The target was the biofilm protein TabA from Ruminobacter, or possibly one domain of it.

Target sequence: MYCGNFNDLPEKEHDTPLVKYIREAVALNASGRVELKKGLVYANFDTSRTELTANRKFEYHKDFLDVHVILTGCETIGFTPKKFQENSGIKHTFDSEKDLGFIEEELPACYVTLHPGDFAIFLPEELHKPLCAVNEQPIEIKKIVLKVHKDFYAHCLSLSV

Starting minibinder sequence: MKLLSEAGIREVKELIREFLEAAKAGDRKRARELYKQALKIALREGVDPETFYDMFPYAVIARGNSKAAALLKEVERREVVEEARAEVRAEQ

Co-folded model of the target and the binder:
Amino acid sequence: MYCGNFNDLPEKEHDTPLVKYIREAVALNASGRVELKKGLVYANFDTSRTELTANRKFEYHKDFLDVHVILTGCETIGFTPKKFQENSGIKHTFDSEKDLGFIEEELPACYVTLHPGDFAIFLPEELHKPLCAVNEQPIEIKKIVLKVHKDFYAHCLSLSV
Amino acid sequence: MKLLSEAGIREVKELIREFLEAAKAGDRKRARELYKQALKIALREGVDPETFYDMFPYAVIARGNSKAAALLKEVERREVVEEARAEVRAEQ
């Protein structure tokens, strides 16, 4: 898990493939789902309502990493430091068509609270619990959920000199 | 989607290093030729030219080396792609 703000990045961080797509998505300011690179990078422009943390589940993905970018409002996201292992005995579901799994039981969590301009990156199989209300006060937020294919991301990193 | 093989990655990385040296020297013609040679490797492996351009090192494209980034922006992607396609076709 990594957090940053798209207006205040260290110069070295500007060289990552994710920063390029974060900036493209923010500048596009679209609605709905938009493909930025067919089959490899897409962005969901969401208007959502945060909920009490007790009503949220951990989720994970296998093929895409997530970047959650807050545009308006604030959001708490739960996460775990350990990667999820499907053979761990933890109750879960997975939908291969959506590349989306849920944890069906409570787990110990860390939390990060994001404000406009902040983003958080979750790698495949990193558990995250998005849309948790800040101070137990549900609000409407606008956010981008950027999805980047893990092999494309790894390829971009492999070509870095 | 098609991506480079490990061998393709190694070859392209060498060309990227040479591209950075050409940029440092201000050698625009060599930089363009090095990009075209890297693109030809990708084309032989079935990688889409626009996908390859997005993978060509982010240290060059995104910001890091301003001279190299400026040279990459000067490369006519359509013209270079057409040349690379023709040259790969002629090799077969």

All structures and binding effects described here were computed, and none was measured.

Round 1 made two swaps in the binder, Ala62Met and Ser66Glu. What they produced was essentially unaltered predicted binding. Ala62, in helix 3, had only grazed the target's Asp15, and the longer methionine found no lasting partner. Position 66, in helix 4, made no stable contact as either serine or glutamate. The binder's Leu3 picked up the target's Phe152 without evident benefit, and the starting design remained the baseline.

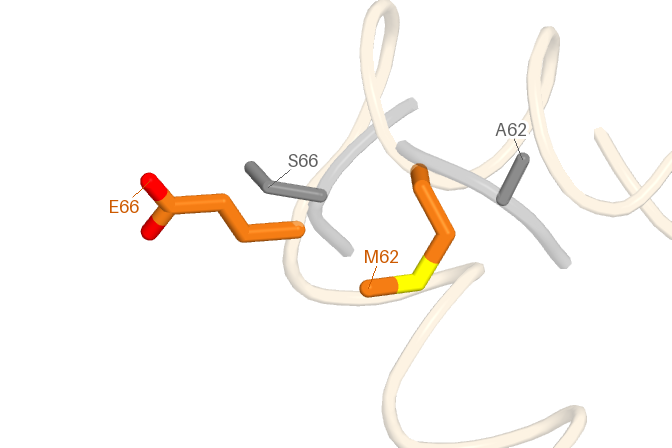
Ala62Met and Ser66Glu are shown with the old binder laid onto the new pose, old side chains in gray and new ones in orange; target residues, blue in close-ups, are too distant to appear here. Each close-up shows one of several predicted models, with close polar atoms joined by dashes; the text follows the consensus of the predictions, so the two can differ.

Round 2 tried Glu14Arg and Pro57Ser. This variant was predicted to be a far stronger binder than the baseline. Neither new side chain held onto the target, although Pro57 had brushed its Leu159. The gains lay elsewhere: the binder's Thr51 met the target's Phe152, and its Tyr58 reached the target's Leu157 and Ser160, while helix 1 gave up some contact with the target's Ser158 and Leu159. Proline lacks the backbone amide hydrogen that helps hold a helix together, so removing it may have let helix 3 settle better, though neither swap was tested alone. Both were carried into the new baseline.

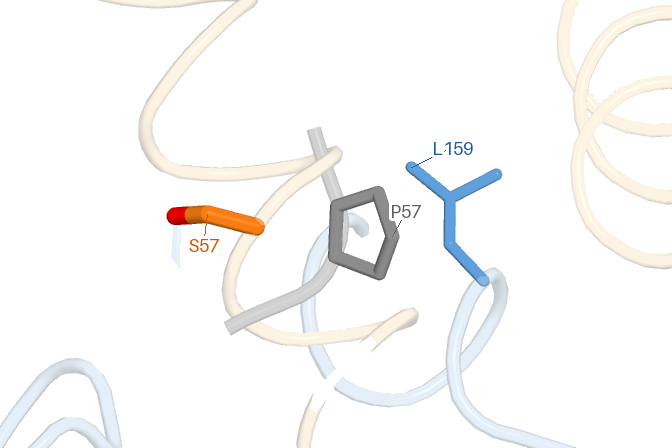
Pro57Ser is shown beside the target's Leu159.

Round 3 paired Phe19Tyr with Ser66Glu. Modelled binding held about level. Neither position engaged the target steadily before or after, so the added hydroxyl and charge had no obvious partner there. The binder's Ala59 gained contact with the target's Ser160, while its Ile61 left the target's Asp15. The baseline was kept.

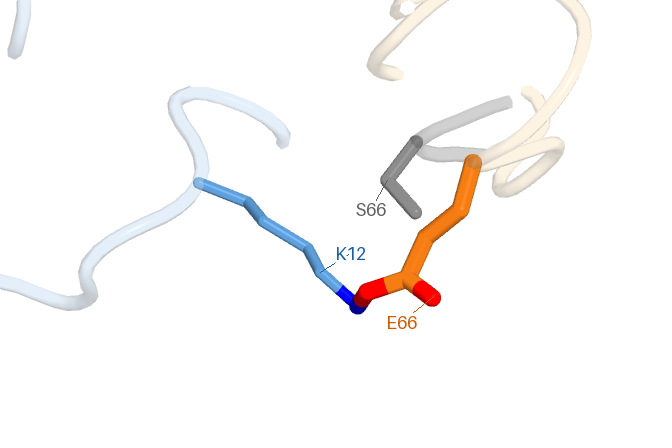
Ser66Glu is shown with the target's Lys12.

Round 4 set Lys13Ile and Arg63Tyr against the baseline, and the predicted advantage lay heavily with the baseline. Lys13, in helix 1, had rested against the target's Leu159 and Val161, whereas isoleucine reached only Leu159. Arg63, in helix 3, had hydrogen-bonded to the backbone of that leucine. Tyrosine lay against the target's Ser160 and Val161 but lost the bond. Long, flexible hydrogen-bond donors may suit this end of the target chain better.

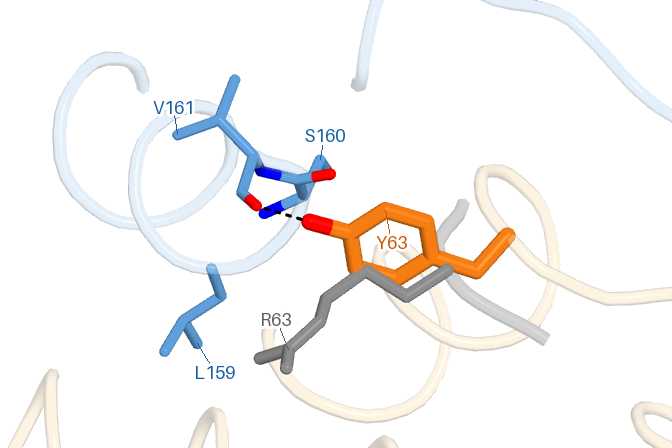
Arg63Tyr is shown with the target's Leu159, Ser160 and Val161.

Round 5 introduced Leu4Tyr and Ile9Leu. In the computational screen, the pair was predicted to weaken binding greatly. Leu4, in the binder's opening loop, had both lain against the target's His155 and made a backbone hydrogen bond to it. Tyrosine kept only the packing, perhaps because its ring displaced the loop. Leu9, in helix 1, retained His155 and added the target's Leu159, but the binder's Glu50 lost its salt bridge to the target's Lys37. Neither swap was kept.

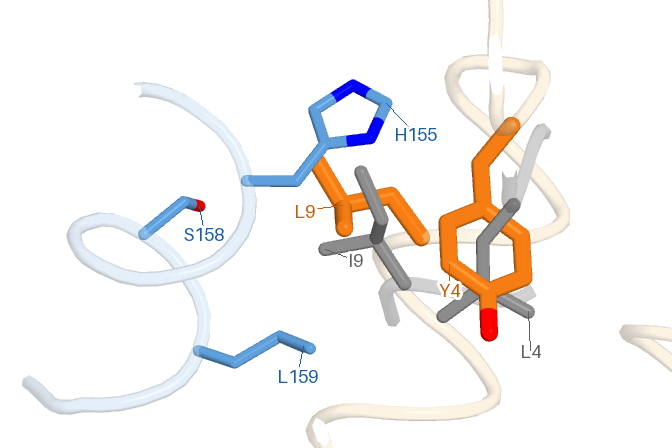
Leu4Tyr and Ile9Leu are shown with the target's His155, Ser158 and Leu159.

Round 6 placed Tyr58Ala and Ala59Pro in helix 3. The result was much weaker computed binding. Tyr58 had spanned two parts of the target, the loop at Thr16 and Pro17 and the helix bearing Cys156, Leu157 and Ser160. Alanine retained only Pro17. Pro59 still touched the target's Leu159, as alanine had, but may have strained its own helix. Either change could explain the loss, and both were discarded.

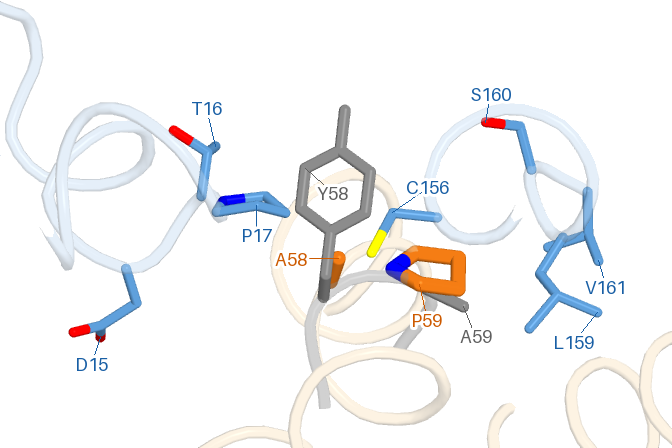
Tyr58Ala and Ala59Pro are shown with target residues including Thr16, Pro17, Cys156, Leu159 and Ser160.

Round 7 tested Lys13Phe and Arg63Leu. The variant was expected to be a far weaker binder than the baseline and was dropped. It could not be placed reliably on the target, so its contacts were unknown. As in round 4, the swaps removed two positive side chains that had lain along the target's Leu159 to Val161, and hydrophobic bulk seemed a poor substitute.

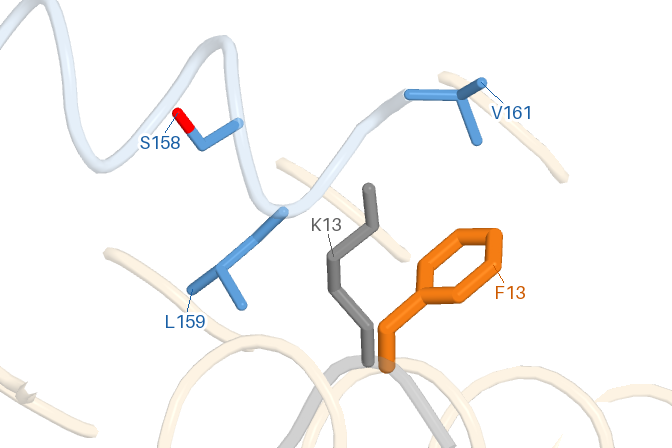
Lys13Phe is shown with the target's Ser158, Leu159 and Val161.

Round 8 combined Lys13Tyr with Ile61Asn. Predicted binding worsened sharply, and the baseline stood. Lys13 had contacted the target's Leu159 and Val161, and Ile61, in helix 3, its Asp15. No trustworthy arrangement emerged for the variant, so the contacts could not show whether the new ring or the polar amide was responsible.

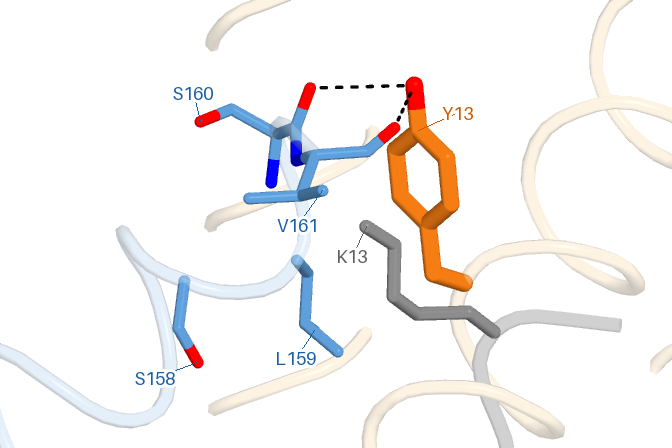
Lys13Tyr is shown with the target's Ser158 through Val161.

Round 9 compared Leu3Asn and Asp54Arg with the baseline, which was favored by a wide predicted margin. Leu3 had nestled against the target's Asp151, Phe152 and His155. Asp54, in helix 3, had formed salt bridges with the target's Lys20 and Lys37 and a hydrogen bond with its Tyr21. The variant's placement was uncertain, but a positive charge facing two lysines and a polar amide in place of leucine were both plausible liabilities.

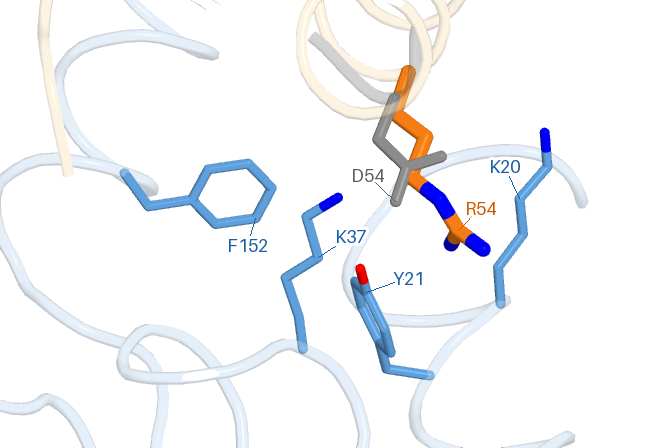
Asp54Arg is shown with the target's Lys20, Tyr21, Lys37 and Phe152.

Round 10 made the swaps Val12Leu and Ala59Gly. The screen predicted that they would weaken binding substantially. Both original residues had pressed against the target's Leu159, from helices 1 and 3 respectively. Leu12 kept that contact, but Gly59 only skimmed Leu159 and Ser160, and the binder's Ile61 lost the target's Asp15. Glycine removes a methyl group and tends to loosen helices, while the larger leucine may have crowded the site. Both swaps were set aside.

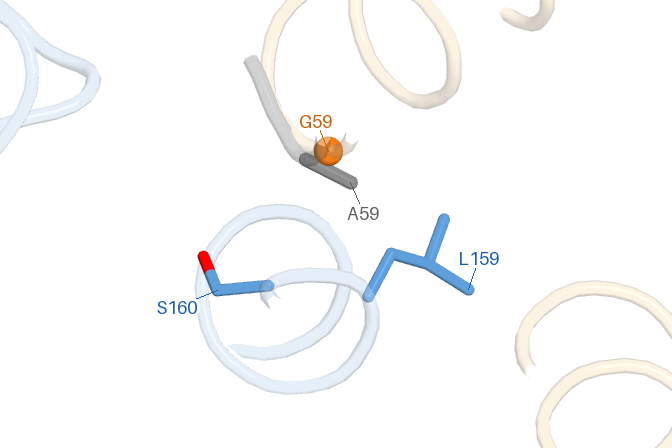
Ala59Gly is shown with the target's Leu159 and Ser160.

Round 11 brought in Ala59Leu and Ile61Tyr. What they yielded was far weaker modelled binding, and neither was adopted. Larger side chains replaced those that had met the target's Leu159 and Asp15, and no dependable complex was found. Together with the proline and glycine variants, this suggested that position 59 suited a small, helix-favoring residue, although each test included a second swap.

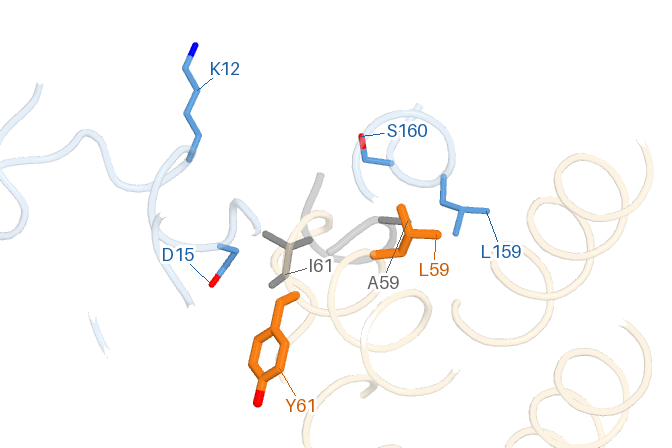
Ala59Leu and Ile61Tyr are shown with the target's Lys12, Asp15, Leu159 and Ser160.

Round 12 examined Ile61Met and Arg63Gln. This variant was predicted to be a weaker binder than the baseline. Met61 preserved the contact with the target's Asp15, and Gln63 hydrogen-bonded to the target's backbone at Val161 instead of Leu159. New packing appeared around those two residues, but the salt bridges from the binder's Glu50 to the target's Lys37 and from its Asp54 to the target's Lys20 disappeared. Keeping a donor at position 63 may explain why the setback was smaller than with tyrosine or leucine there. The baseline was unchanged.

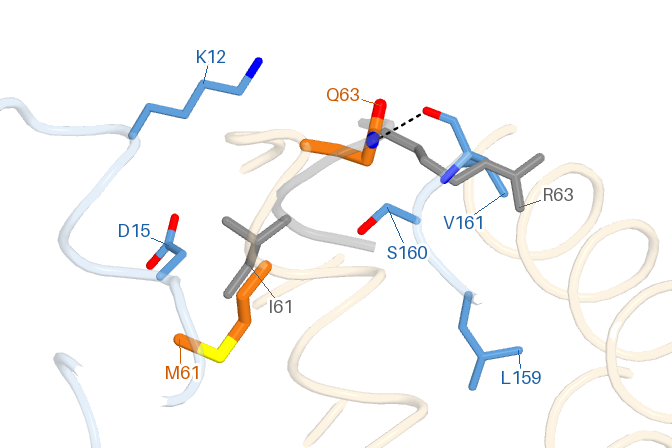
Ile61Met and Arg63Gln are shown with the target's Lys12, Asp15, Leu159, Ser160 and Val161.

Round 13 joined Asp54Ser with Ile61His. Computed binding worsened, and the pair was dropped. Serine hydrogen-bonded to the target's Lys37 and touched its Phe152, but lost aspartate's salt bridges and its bond to the target's Tyr21. His61 did not maintain isoleucine's contact with the target's Asp15. The decline was milder than in round 9, consistent with the lysines tolerating a neutral neighbor better than a positive one, though the accompanying swaps differed.

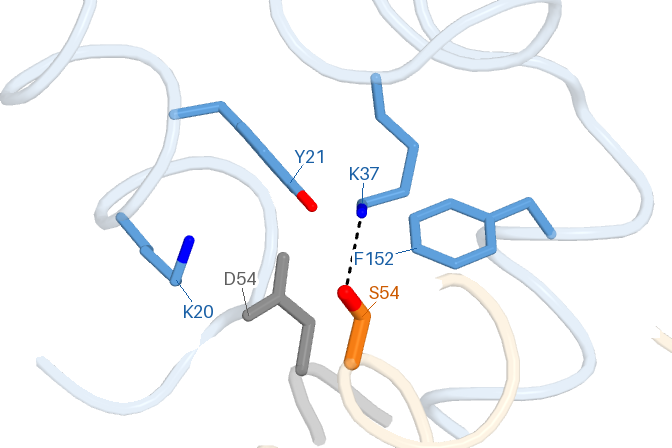
Asp54Ser is shown with the target's Lys20, Tyr21, Lys37 and Phe152.

Round 14 weighed Lys29Glu and Val81Ala against the baseline, and the predicted advantage went to the variant. The positions lay in helices 2 and 5, and neither had a persistent target contact before or after. Elsewhere, the binder's Met55 gained the target's Leu159, and its Tyr58 formed hydrogen bonds to the target's backbone at His14 and Thr16 while leaving Leu157. The two salt bridges lost in round 12 were lost here too, so they were apparently dispensable. The contacts did not explain how the swaps caused these shifts. Both entered the new baseline.

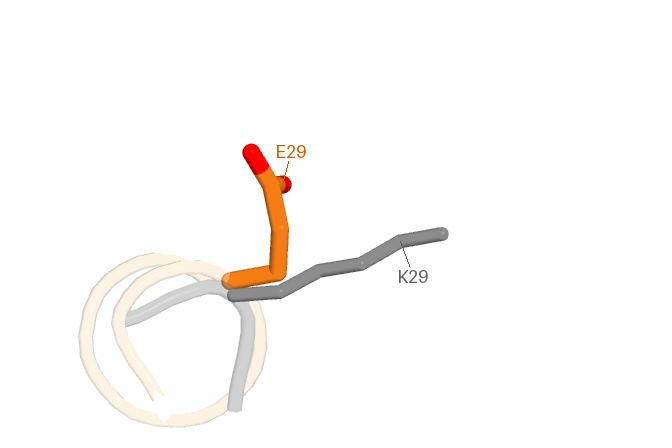
Lys29Glu is shown, with no target residue near enough to be drawn.

Round 15 tried Ile9Leu with Met55Leu. In the screen, these swaps were predicted to weaken binding greatly. Met55, in helix 3, had fitted against the target's Phe152, His155, Cys156 and Leu159, and the shorter, branched leucine no longer reached Leu159. Leu9 added that contact to its hold on His155, but the binder's Tyr58 shifted and lost its hydrogen bonds to the target loop. Methionine's flexible reach may have mattered, although Ile9Leu had also featured in the large loss of round 5. The baseline stayed in place.

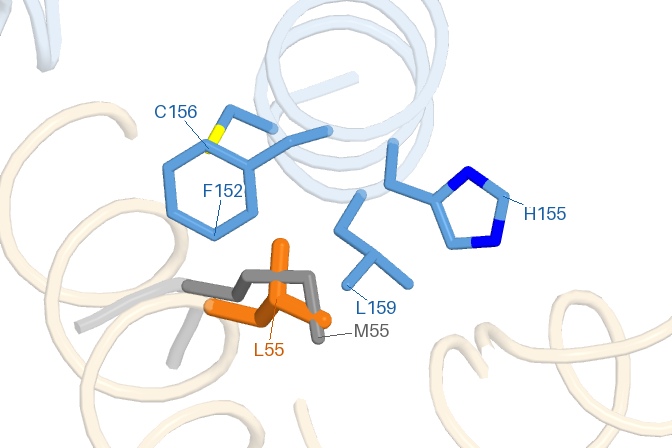
Met55Leu is shown with the target's Phe152, His155, Cys156 and Leu159.

Round 16 paired Leu4Tyr with Tyr58Trp. They produced much weaker predicted binding and were not retained. Tyr4 again lost the backbone hydrogen bond to the target's His155, and this time scarcely touched it. Trp58 lay against the target's Pro17, Leu18, Tyr153 and Cys156 but made neither of tyrosine's bonds to the target's His14 and Thr16. A larger ring seemed unable to replace a well-placed hydroxyl, though the swap in the loop could also have caused the decline.

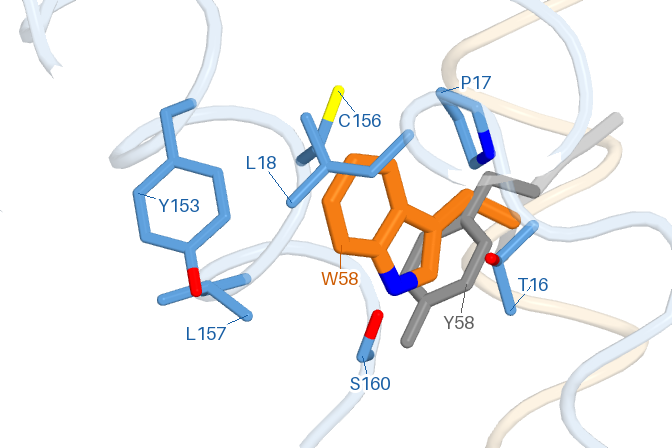
Tyr58Trp is shown with target residues including Thr16, Pro17, Leu18, Tyr153 and Cys156.

Round 17 introduced Leu4Arg and Ile61Phe. Expected binding fell steeply, leaving the baseline as it was. Leu4 had held the target's His155, and in this baseline Ile61 had lain against the target's Glu13 and His14. The variant had no reliable placement, so its contacts offered no explanation, but larger residues had also accompanied losses at both positions before.

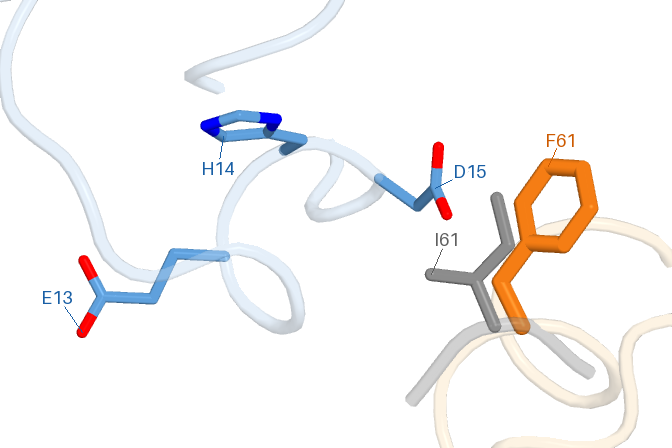
Ile61Phe is shown with the target's Glu13, His14 and Asp15.

Round 18 tested Thr51Tyr and Arg63Asp. The variant was modelled as a far weaker binder than the baseline and was discarded. Thr51, in helix 3, had sat against the target's Leu40 and Phe152, and Arg63 had hydrogen-bonded to the backbone of the target's Val161. No convincing complex emerged. Tyrosine may have been too bulky for its site, and a charged aspartate side chain could not have donated a hydrogen bond as arginine can.

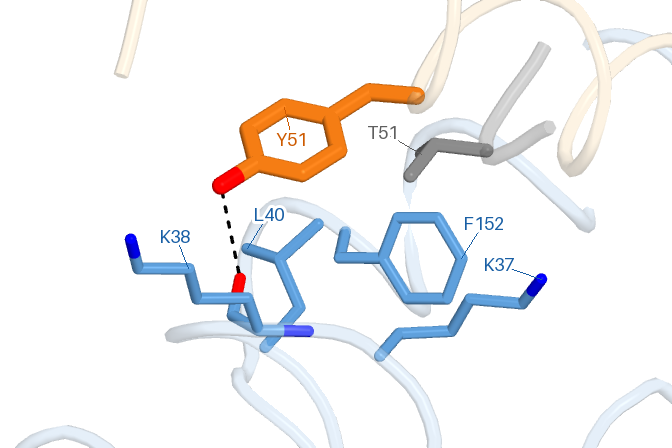
Thr51Tyr is shown with the target's Lys37, Lys38, Leu40 and Phe152.

The best design overall was the one from round 14, carrying Glu14Arg, Lys29Glu, Pro57Ser and Val81Ala. It was predicted to bind far better than the starting design, and its interface was modelled with confidence.

Final sequence: MKLLSEAGIREVKRLIREFLEAAKAGDRERARELYKQALKIALREGVDPETFYDMFSYAVIARGNSKAAALLKEVERREVAEEARAEVRAEQ

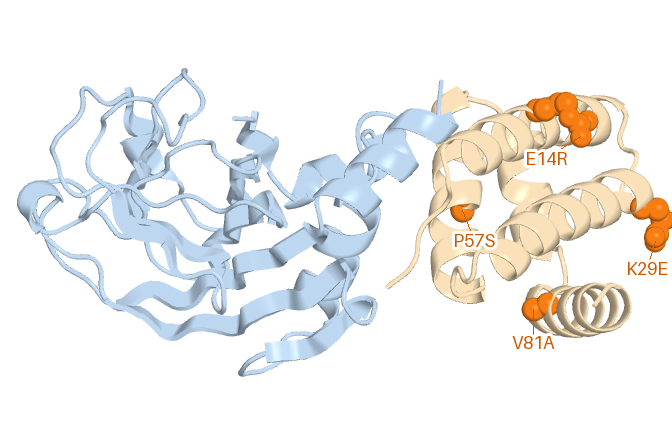
The whole final complex is shown with the target in pale blue, the binder in pale orange and the side chains that differ from the start as orange spheres.

The predictions favored a binder that covered the target's helical face at Phe152, His155, Cys156 and Leu159 with closely fitted, mostly nonpolar side chains. The binder's Leu3, Leu4 and Ile9 gathered around His155, with Leu4 adding a backbone hydrogen bond. Its Val12, Ile16 and small Ala59 surrounded Leu159, its flexible Met55 spanned the face, and its compact Thr51 met the target's Leu40 and Phe152.

Around that core, they favored an acidic residue at binder position 54 for the target's Lys37 and Tyr21, tyrosine at 58 to link the target's helix and loop, and isoleucine at 61 against that loop. Long, positive hydrogen-bond donors were preferred at binder positions 13 and 63, facing the target's backbone at Val161.

The predictions disfavored designs that removed or reversed those charges, added bulk at binder positions 4, 51, 59 or 61, or put proline or glycine at 59. Even conservative changes to leucine at 9, 12 and 55 accompanied large predicted losses. Because swaps always came in pairs, each of these preferences remained an inference. The predicted gains came from residues with no lasting target contact of their own, which favored preserving the contact side chains and adjusting the helices that presented them.